User: A phenylalanine on a strand, its backbone open to hydrogen bonding, marks this site on inactive dihydropteroate synthase 2 from Mycobacteriales. How does this nanobody meet it?

Target: MVDAVIGEVTAAAERAAAAGVARDRILIDPTHDFGKNTFHGLALLRHTKDLVNTGWPVLMALSNKDFVGETLGVGLTERLEGTLAATALAAAAGARMFRVHEVGPTRRVLEMVAAIQGERAPARTVRGLA

Starting nanobody: QVQLVESGGGLVQAGGSLRLSCAVSGRTFSIYANGWFRQAPGKEREFVAGIIVIVGSTYVADSAKGRFTISRDNAKNSVYLQMDSLKPEDTALYYCAAAVPVLLGHFYEEADYYYWGQGTQVTVSS

Here is the predicted structure of the unmutated complex.
């Protein structure tokens, strides 16, 4: 299932390149495929590192929410926390490009992930340091 | 850790040109967006131009549109700002910045960028 999706998005990227689109202008987007159910969405998130390892730039568009709402049993206005959790896990797995609705909260989550991974210094370093 | 070092600033007469360079060094993380900001004395730092390296898209502030061009040379890990038709109001300290990760559509504010150089001075005389 997941391997088939990775194979399909990779093949589509290779076809675009063969058709003359410059390779550095091609993104793969695992959330593109219509007809995916919530179990497919969760499985693809578990395998975000495999998508990153294809070498194609990966776009994560996780704010679209149906799998979040179904997973948590919540409506559209209550999906933020679930979306941020998915975003944090994708970023930890190596995703670096995101399309989001909630910009401020998403930026803060991504800043925190980057800091945990040693890629970004804390904004303030007063506690426990001179 | 990503380091950004700007160069190419200086004094130029109005109507002249300068090319600013930003050398990117440090860890080999994919840098998905680079930008230039500037700060004139007594003013807030403002966006000048940005490039989303992976997709090649560029964005230029209205005040610089048609006069400034941003580009990247991946072989040299460098980002360039070509500034033509310079005006006295372009006088500022110019900073190179980088964003990892990238939020699509959000490249115009300081908060969108995580890594910053120390800046290079551009002075345009009338």
């Amino acid at each position: 299932m997941v391997d088939a999706v990775i194979g399909e998005v990779t093949a589509a990227a290779e076809r675009a390149a063969a058709a003359g689109v410059a390779r550095d202008r091609i993104l793969i987007d695992p959330t593109h495929d219509f007809g995916k159910n919530t179990f497919h969405g969760l499985a693809l998130l578990r395998h975000t590192k495999d998508l990153v390892n294809t070498g194609w730039p990966v776009l994560m568009a996780l704010s679209n929410k149906d799998f979040v709402g179904e997973t948590l049993g919540v409506g559209l206005t209550e999906r933020l926390e679930g979306t941020l959790a998915a975003t944090a896990l994708a970023a930890a797995a190596g995703a670096r490009m995101f399309r989001v609705h909630e910009v401020g909260p998403t930026r803060r989550v991504l800043e925190m992930v980057a800091a945990i991974q040693g890629e970004r210094a804390p904004a303030r370093t007063v506690r426990g340091l001179a | 850790q990503v380091q950004l070092v700007e160069s190419g600033g200086g004094l130029v007469q109005a109507g002249g040109s300068l090319r600013l360079s930003c050398a990117v060094s440090g860890r080999t993380f994919s840098i998905y967006a680079n930008g230039w900001f500037r700060q004139a004395p007594g003013k807030e730092r403002e966006f000048v131009a940005g490039i989303i390296v992976i997709v090649g898209s560029t964005y230029v502030a209205d005040s610089a549109k048609g006069r400034f061009t941003i580009s990247r040379d991946n072989a040299k890990n460098s980002v360039y700002l070509q500034m033509d038709s310079l005006k006295p109001e372009d006088t500022a300290l110019y900073y190179c910045a980088a964003a990892v990760p990238v939020l699509l559509g959000h490249f115009y504010e300081e908060a969108d960028y995580y890594y910053w150089g120390q800046g290079t001075q551009v002075t345009v005389s009338s």

Model: Every structure and outcome here comes from prediction, with no assay behind it. Numbering is sequential along each chain. In the binder's CDR3, Val102 and Leu104 pair their backbones with that phenylalanine, the target's Phe98, while Asp112 forms a salt bridge with target Arg107. CDR2 lies against the target's Leu27 and Pro57. This design is the first incumbent, the best so far, which each trial modifies and is compared with.

User: What does A111E do in CDR3?

Model: It ranks about the same. The alanine's backbone hydrogen bond to target Arg107 goes, and the glutamate only grazes the target's Arg107 and Glu111, forming no salt bridge.

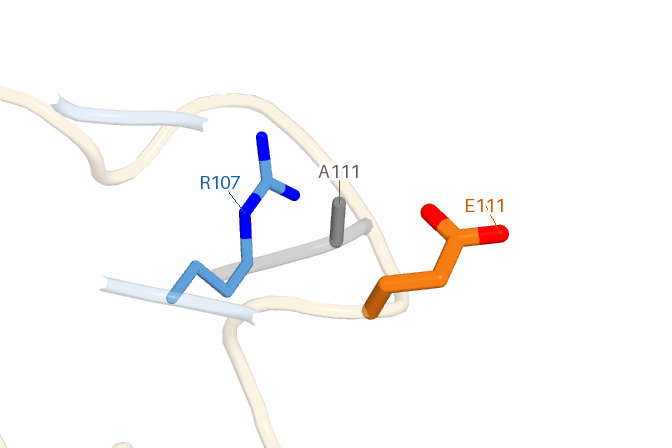
A111E beside target Arg107, with the old side chain gray, the new one orange and target residues blue. In every panel, a dashed line is a polar contact in that particular model; the discussion ignores those that don't recur across predictions.

User: And Y32L/V55L/L104D, across all three CDRs?

Model: The modelled interaction hardly changes. Leu32 gains contact with the target's Arg96 and Met97, while Leu55 loses the backbone bond to target Asp24. Asp104 keeps its backbone pairing but trades the target's Leu59 and Met97 for a salt bridge with Arg99. Gains and losses may cancel.

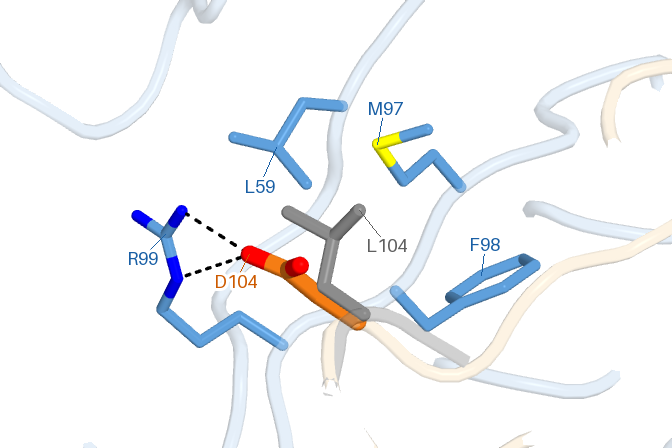
L104D with target Leu59, Met97, Phe98 and Arg99.

User: What about Y114W, late in CDR3?

Model: It ranks far better and becomes the incumbent. Tryptophan keeps the tyrosine's contacts with target Glu111 and Arg120 and also reaches target Ala114. The broader ring probably covers more of the helix beside that small residue, outweighing lost contacts at the binder's Pro101 and Ala111.

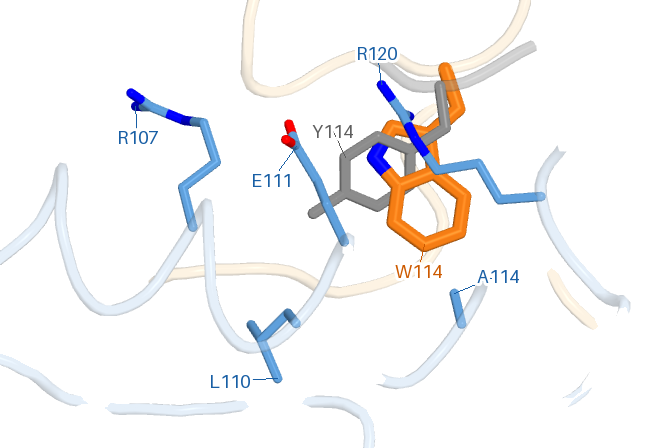
Y114W with target Glu111, Ala114 and Arg120.

User: How does L104M compare?

Model: The calculation has no real preference, so leucine stays. Methionine keeps the backbone pairing and the contact with target Met97, and leans on target Phe98 instead of Leu59. Either greasy side chain seems acceptable.

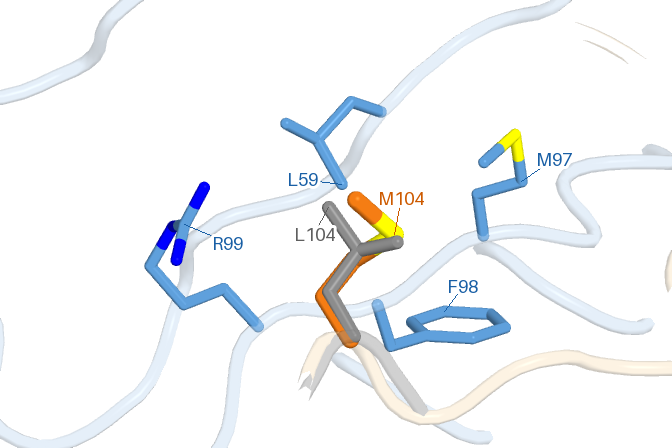
L104M with target Leu59, Met97 and Phe98.

User: Take H106A/A111S/D112E, all in CDR3.

Model: That ranks worse. Ala106 still touches target Val103, Ser111 adds a hydrogen bond to target Arg107, and Glu112 retains the salt bridge. However, the binder's Ile54 and Leu104 both leave target Met97, so looser hydrophobic packing may be the cost.

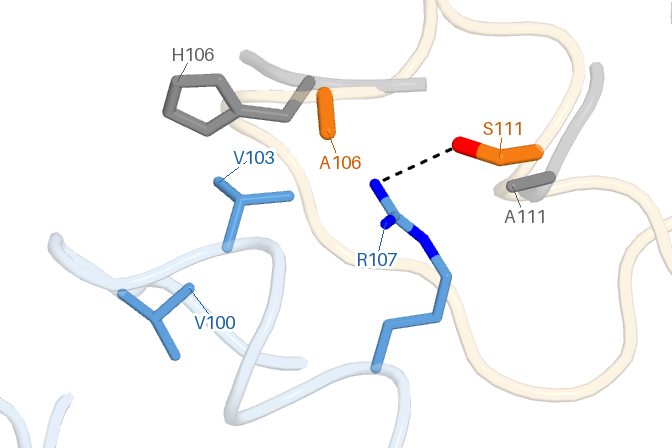
A111S and H106A with target Val103 and Arg107.

User: What happens with G56A/L103P/A111N?

Model: It is far less likely to bind, by the model, which cannot place it reliably. Leu103 had nestled among the target's Phe98, Val100, Val103 and Arg107. Proline there could distort the paired stretch of CDR3, though the other substitutions may share the blame.

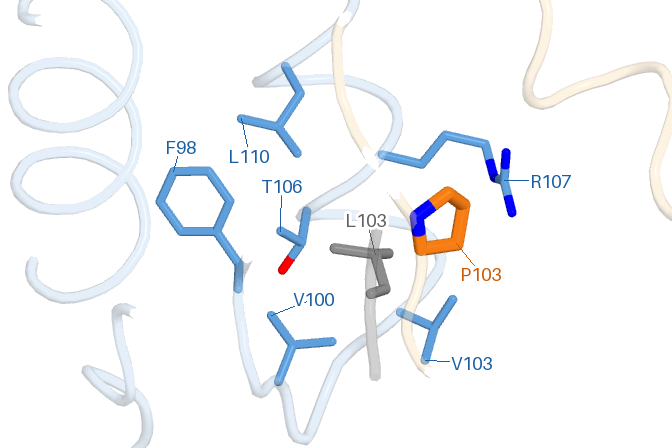
L103P with target Phe98, Val100, Val103 and Arg107.

User: And I54P/V102F/A111N?

Model: The modelled interaction gets much weaker. Phe102 keeps its backbone bonds and Asn111 stays against target Arg107. In CDR2, Pro54 loses isoleucine's contact with target Leu27 and its backbone bond to Arg25. Proline has no amide hydrogen to donate, a plausible but unisolated cause.

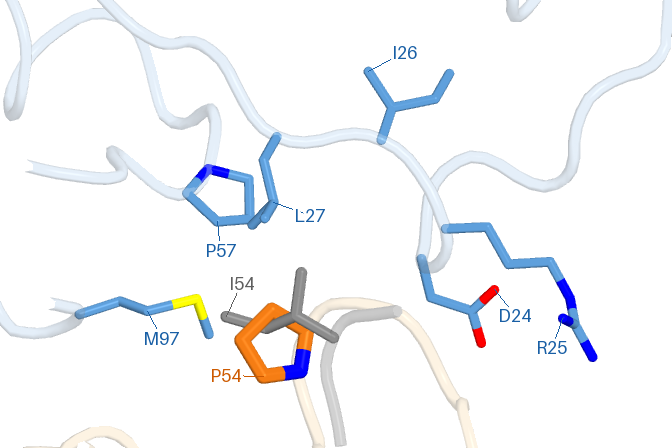
I54P with target Arg25, Leu27, Pro57 and Met97.

User: How does I52S/V100P/V102I fare?

Model: It is strongly disfavored by the calculation, and no dependable complex emerges. The binder's Ile52 and Val100 only brushed the target, whereas Val102 paired with target Arg96 and Phe98. A proline so near that pairing might bend the loop away.

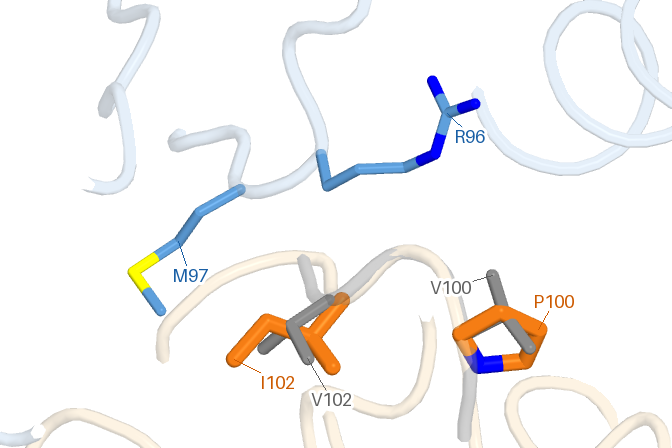
V102I and V100P with target Arg96 and Met97.

User: What about V55D alone, in CDR2?

Model: It ranks far worse. Aspartate gains a backbone hydrogen bond to target Arg25 but abandons Leu27, and neighboring Ile54 loses its own bond to Arg25. A charge probably sits poorly against that leucine, with the target's acidic Asp24 nearby.

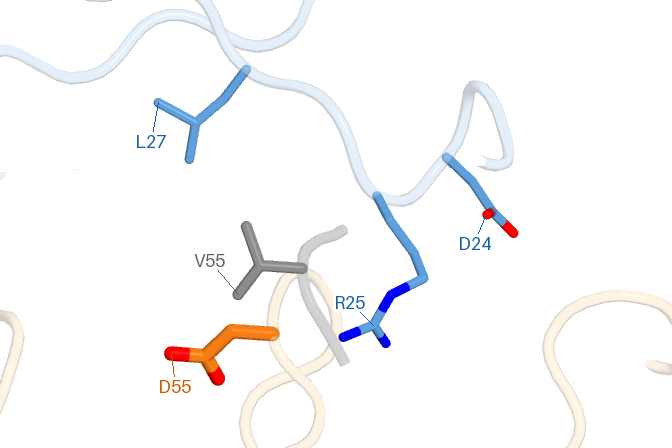
V55D with target Asp24, Arg25 and Leu27.

User: And V55I/V100W/V102I?

Model: This is computed to be unfavorable. Trp100 reaches the target's Arg96 and Ala114, and Ile102 keeps its pairing while adding target Met97. Ile55, though, only skims target Leu27. The contacts, mostly gains, do not clearly explain the drop.

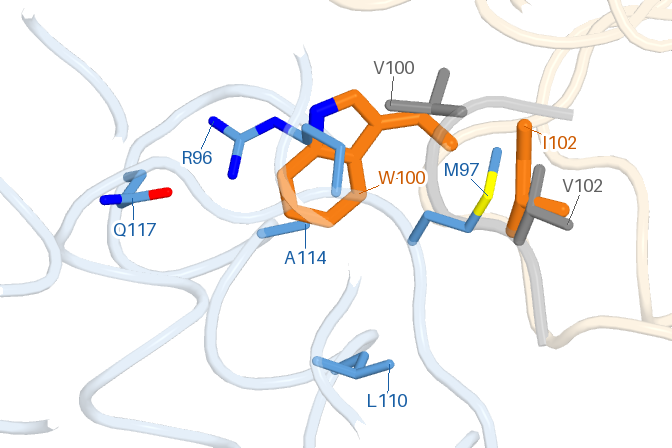
V102I and V100W with target Arg96, Met97 and Ala114.

User: What comes of L103R/D112S/W114I?

Model: The design ranks much worse, and its placement is uncertain. It puts a charge at a largely hydrophobic patch, removes an acid paired with target Arg107 and gives up the tryptophan ring. Any of these could matter.

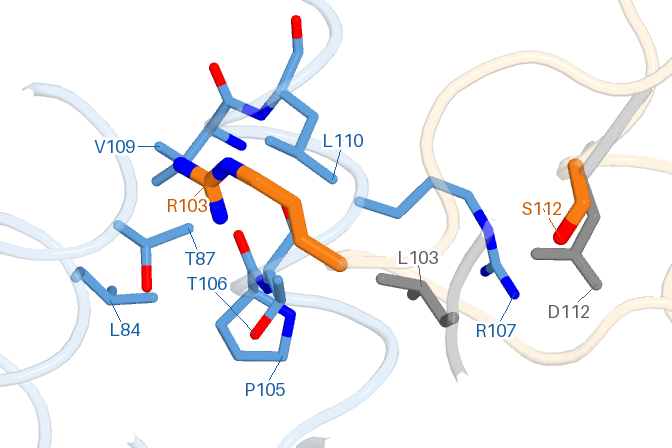
L103R and D112S, laid onto the earlier design's pose, with target Thr106, Arg107 and Leu110.

User: And V100L/L103W/D112G?

Model: Binding becomes far less likely, by the model, with no trustworthy arrangement to inspect. Tryptophan may be too large for Leu103's niche, and glycine cannot replace Asp112's salt bridge. Their effects cannot be separated.

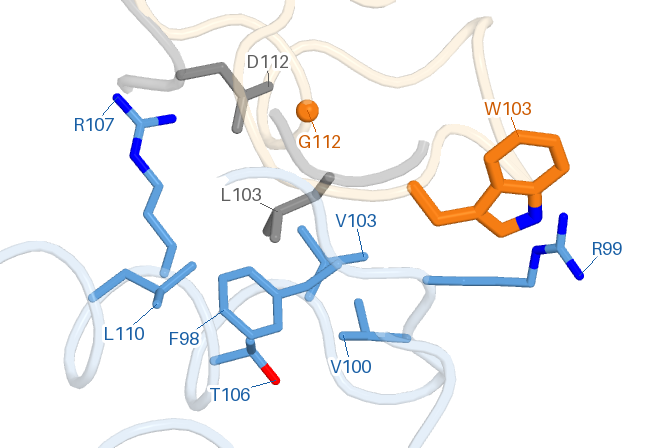
L103W and D112G with target Phe98, Val100, Val103 and Arg107.

User: What does Y115K do, at the end of CDR3?

Model: The modelled interaction gets weaker. Lysine hydrogen-bonds to the backbone of target Glu119, which the incumbent's tyrosine only grazes, yet the binder's Ile54 loses its backbone bond to target Arg25. Perhaps the whole nanobody shifts.

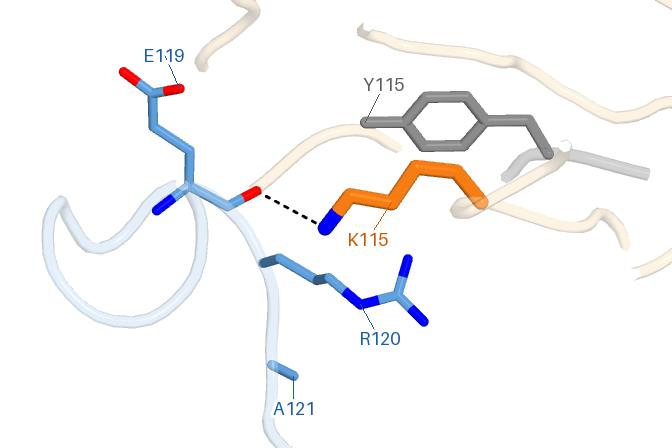
Y115K with target Glu119, Arg120 and Ala121.

User: How about V102D?

Model: The calculation strongly disfavors it and finds no convincing docked position. Although valine bonds to target Arg96 and Phe98 through its backbone, its side chain evidently matters. Aspartate is a poor strand former and would bring charge beside target Met97.

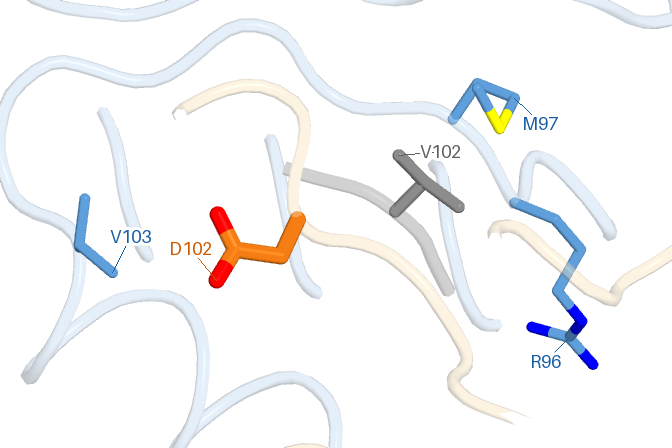
V102D with target Arg96, Met97 and Val103.

User: And V55T?

Model: Its rank is essentially unchanged, so valine stays. Threonine makes a backbone hydrogen bond to target Arg25, as aspartate did, but keeps contact with Leu27. That suggests a small, branched, uncharged side chain is what fits.

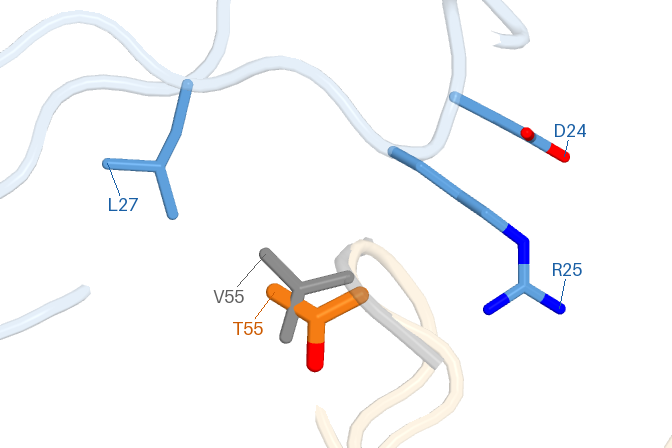
V55T with target Asp24, Arg25 and Leu27.

User: What about Y32S/G56L/L103Y?

Model: It is disfavored. In CDR1, serine gives up most of Tyr32's contact with the target's Arg96 and Met97, and Leu56 adds little. Tyr103 loses target Val100 and extends along the helix to Thr106 and Leu110.

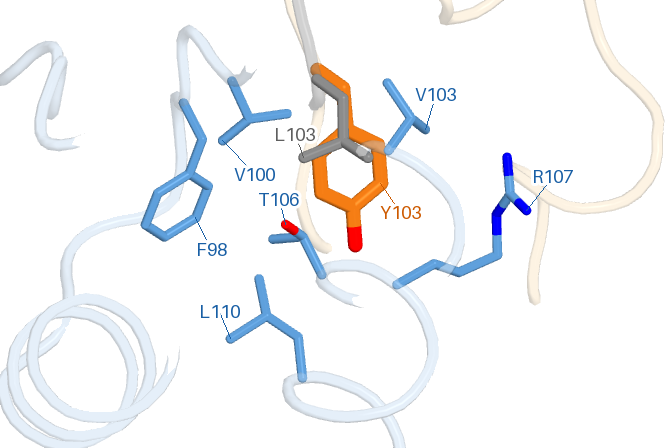
L103Y with target Phe98, Val100, Val103, Thr106, Arg107 and Leu110.

User: And L103Y by itself?

Model: It ranks far worse, and the model cannot settle on a complex. Tyrosine therefore seems a poor replacement for leucine in this niche. Why it costs less alongside Y32S/G56L is unclear.

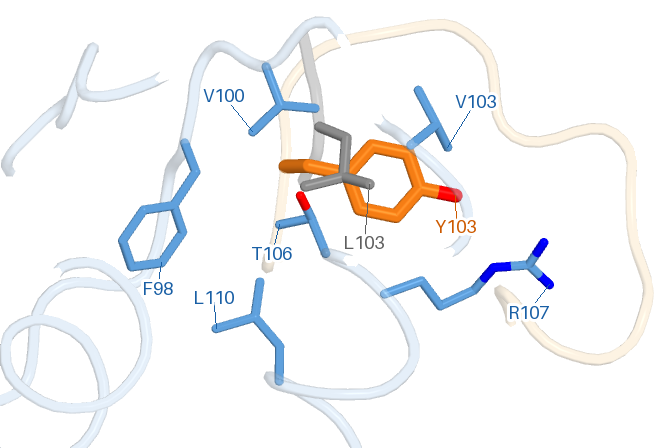
L103Y alone with target Phe98, Val100, Val103 and Arg107.

User: How does S30R/L104I/G105D do?

Model: It ranks better and becomes the incumbent. Asp105 forms a salt bridge with target Arg99, where glycine had no steady contact. Ile104 keeps the backbone pairing and the target's Leu59 and Met97, adding Arg99. In CDR1, Arg30 lightly touches the loop around target Trp56. Gaining a charge pair while keeping hydrophobic cover may offset Leu103's lost contacts with target Phe98 and Arg107, but no substitution can be credited alone.

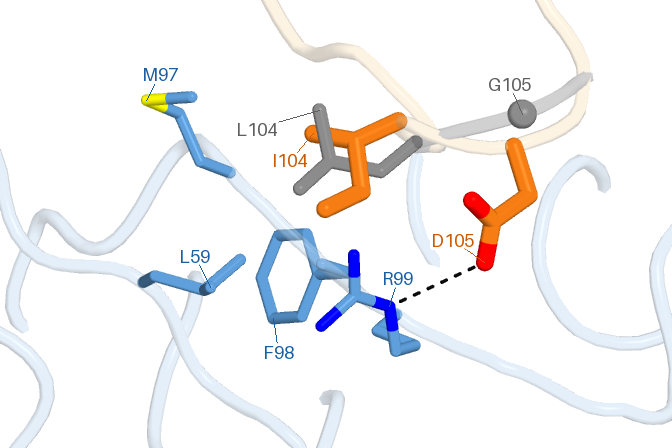
L104I and G105D with target Leu59, Met97, Phe98 and Arg99.

User: Which design is best overall?

Model: The one carrying S30R/L104I/G105D/Y114W. It ranks far better than the start, and its predicted interface is moderately confident.

Final nanobody: QVQLVESGGGLVQAGGSLRLSCAVSGRTFRIYANGWFRQAPGKEREFVAGIIVIVGSTYVADSAKGRFTISRDNAKNSVYLQMDSLKPEDTALYYCAAAVPVLIDHFYEEADYWYWGQGTQVTVSS

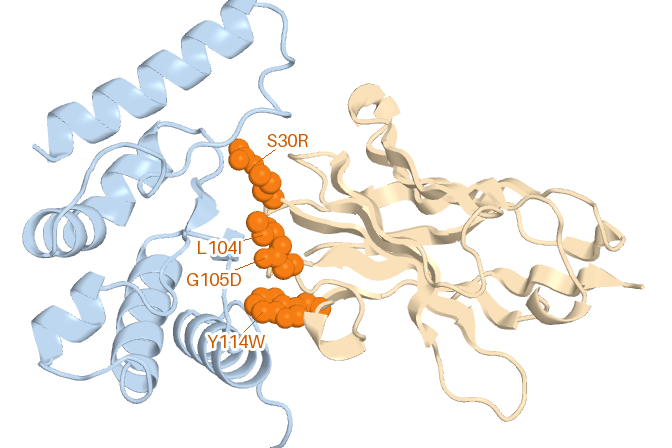
The whole final complex, with the target pale blue, the binder pale orange and side chains that differ from the start as orange spheres.

User: So what does this target want from a binder?

Model: The predictions favor a CDR3 that pairs its backbone with the target's Arg96 and Phe98 through binder positions 102 and 104. That stretch suits valine at 102, leucine at 103 against the target's Val100 and Val103, and a hydrophobic residue at 104 over its Leu59 and Met97.

Around this core, they favor tryptophan at binder position 114, against the target's Glu111, Ala114 and Arg120. The best design also offers acids to the target's arginines, Asp105 to Arg99 and Glu109 and Asp112 to Arg107, though none is tested alone. In CDR2, it keeps Ile54 and a small, uncharged residue at 55 against target Leu27.

The predictions argue against aspartate at binder positions 55 or 102, tyrosine at 103 and lysine at 115. Prolines at 54, 100 or 103 and loss of the acid at 112 also look risky, although that evidence comes only from combined substitutions.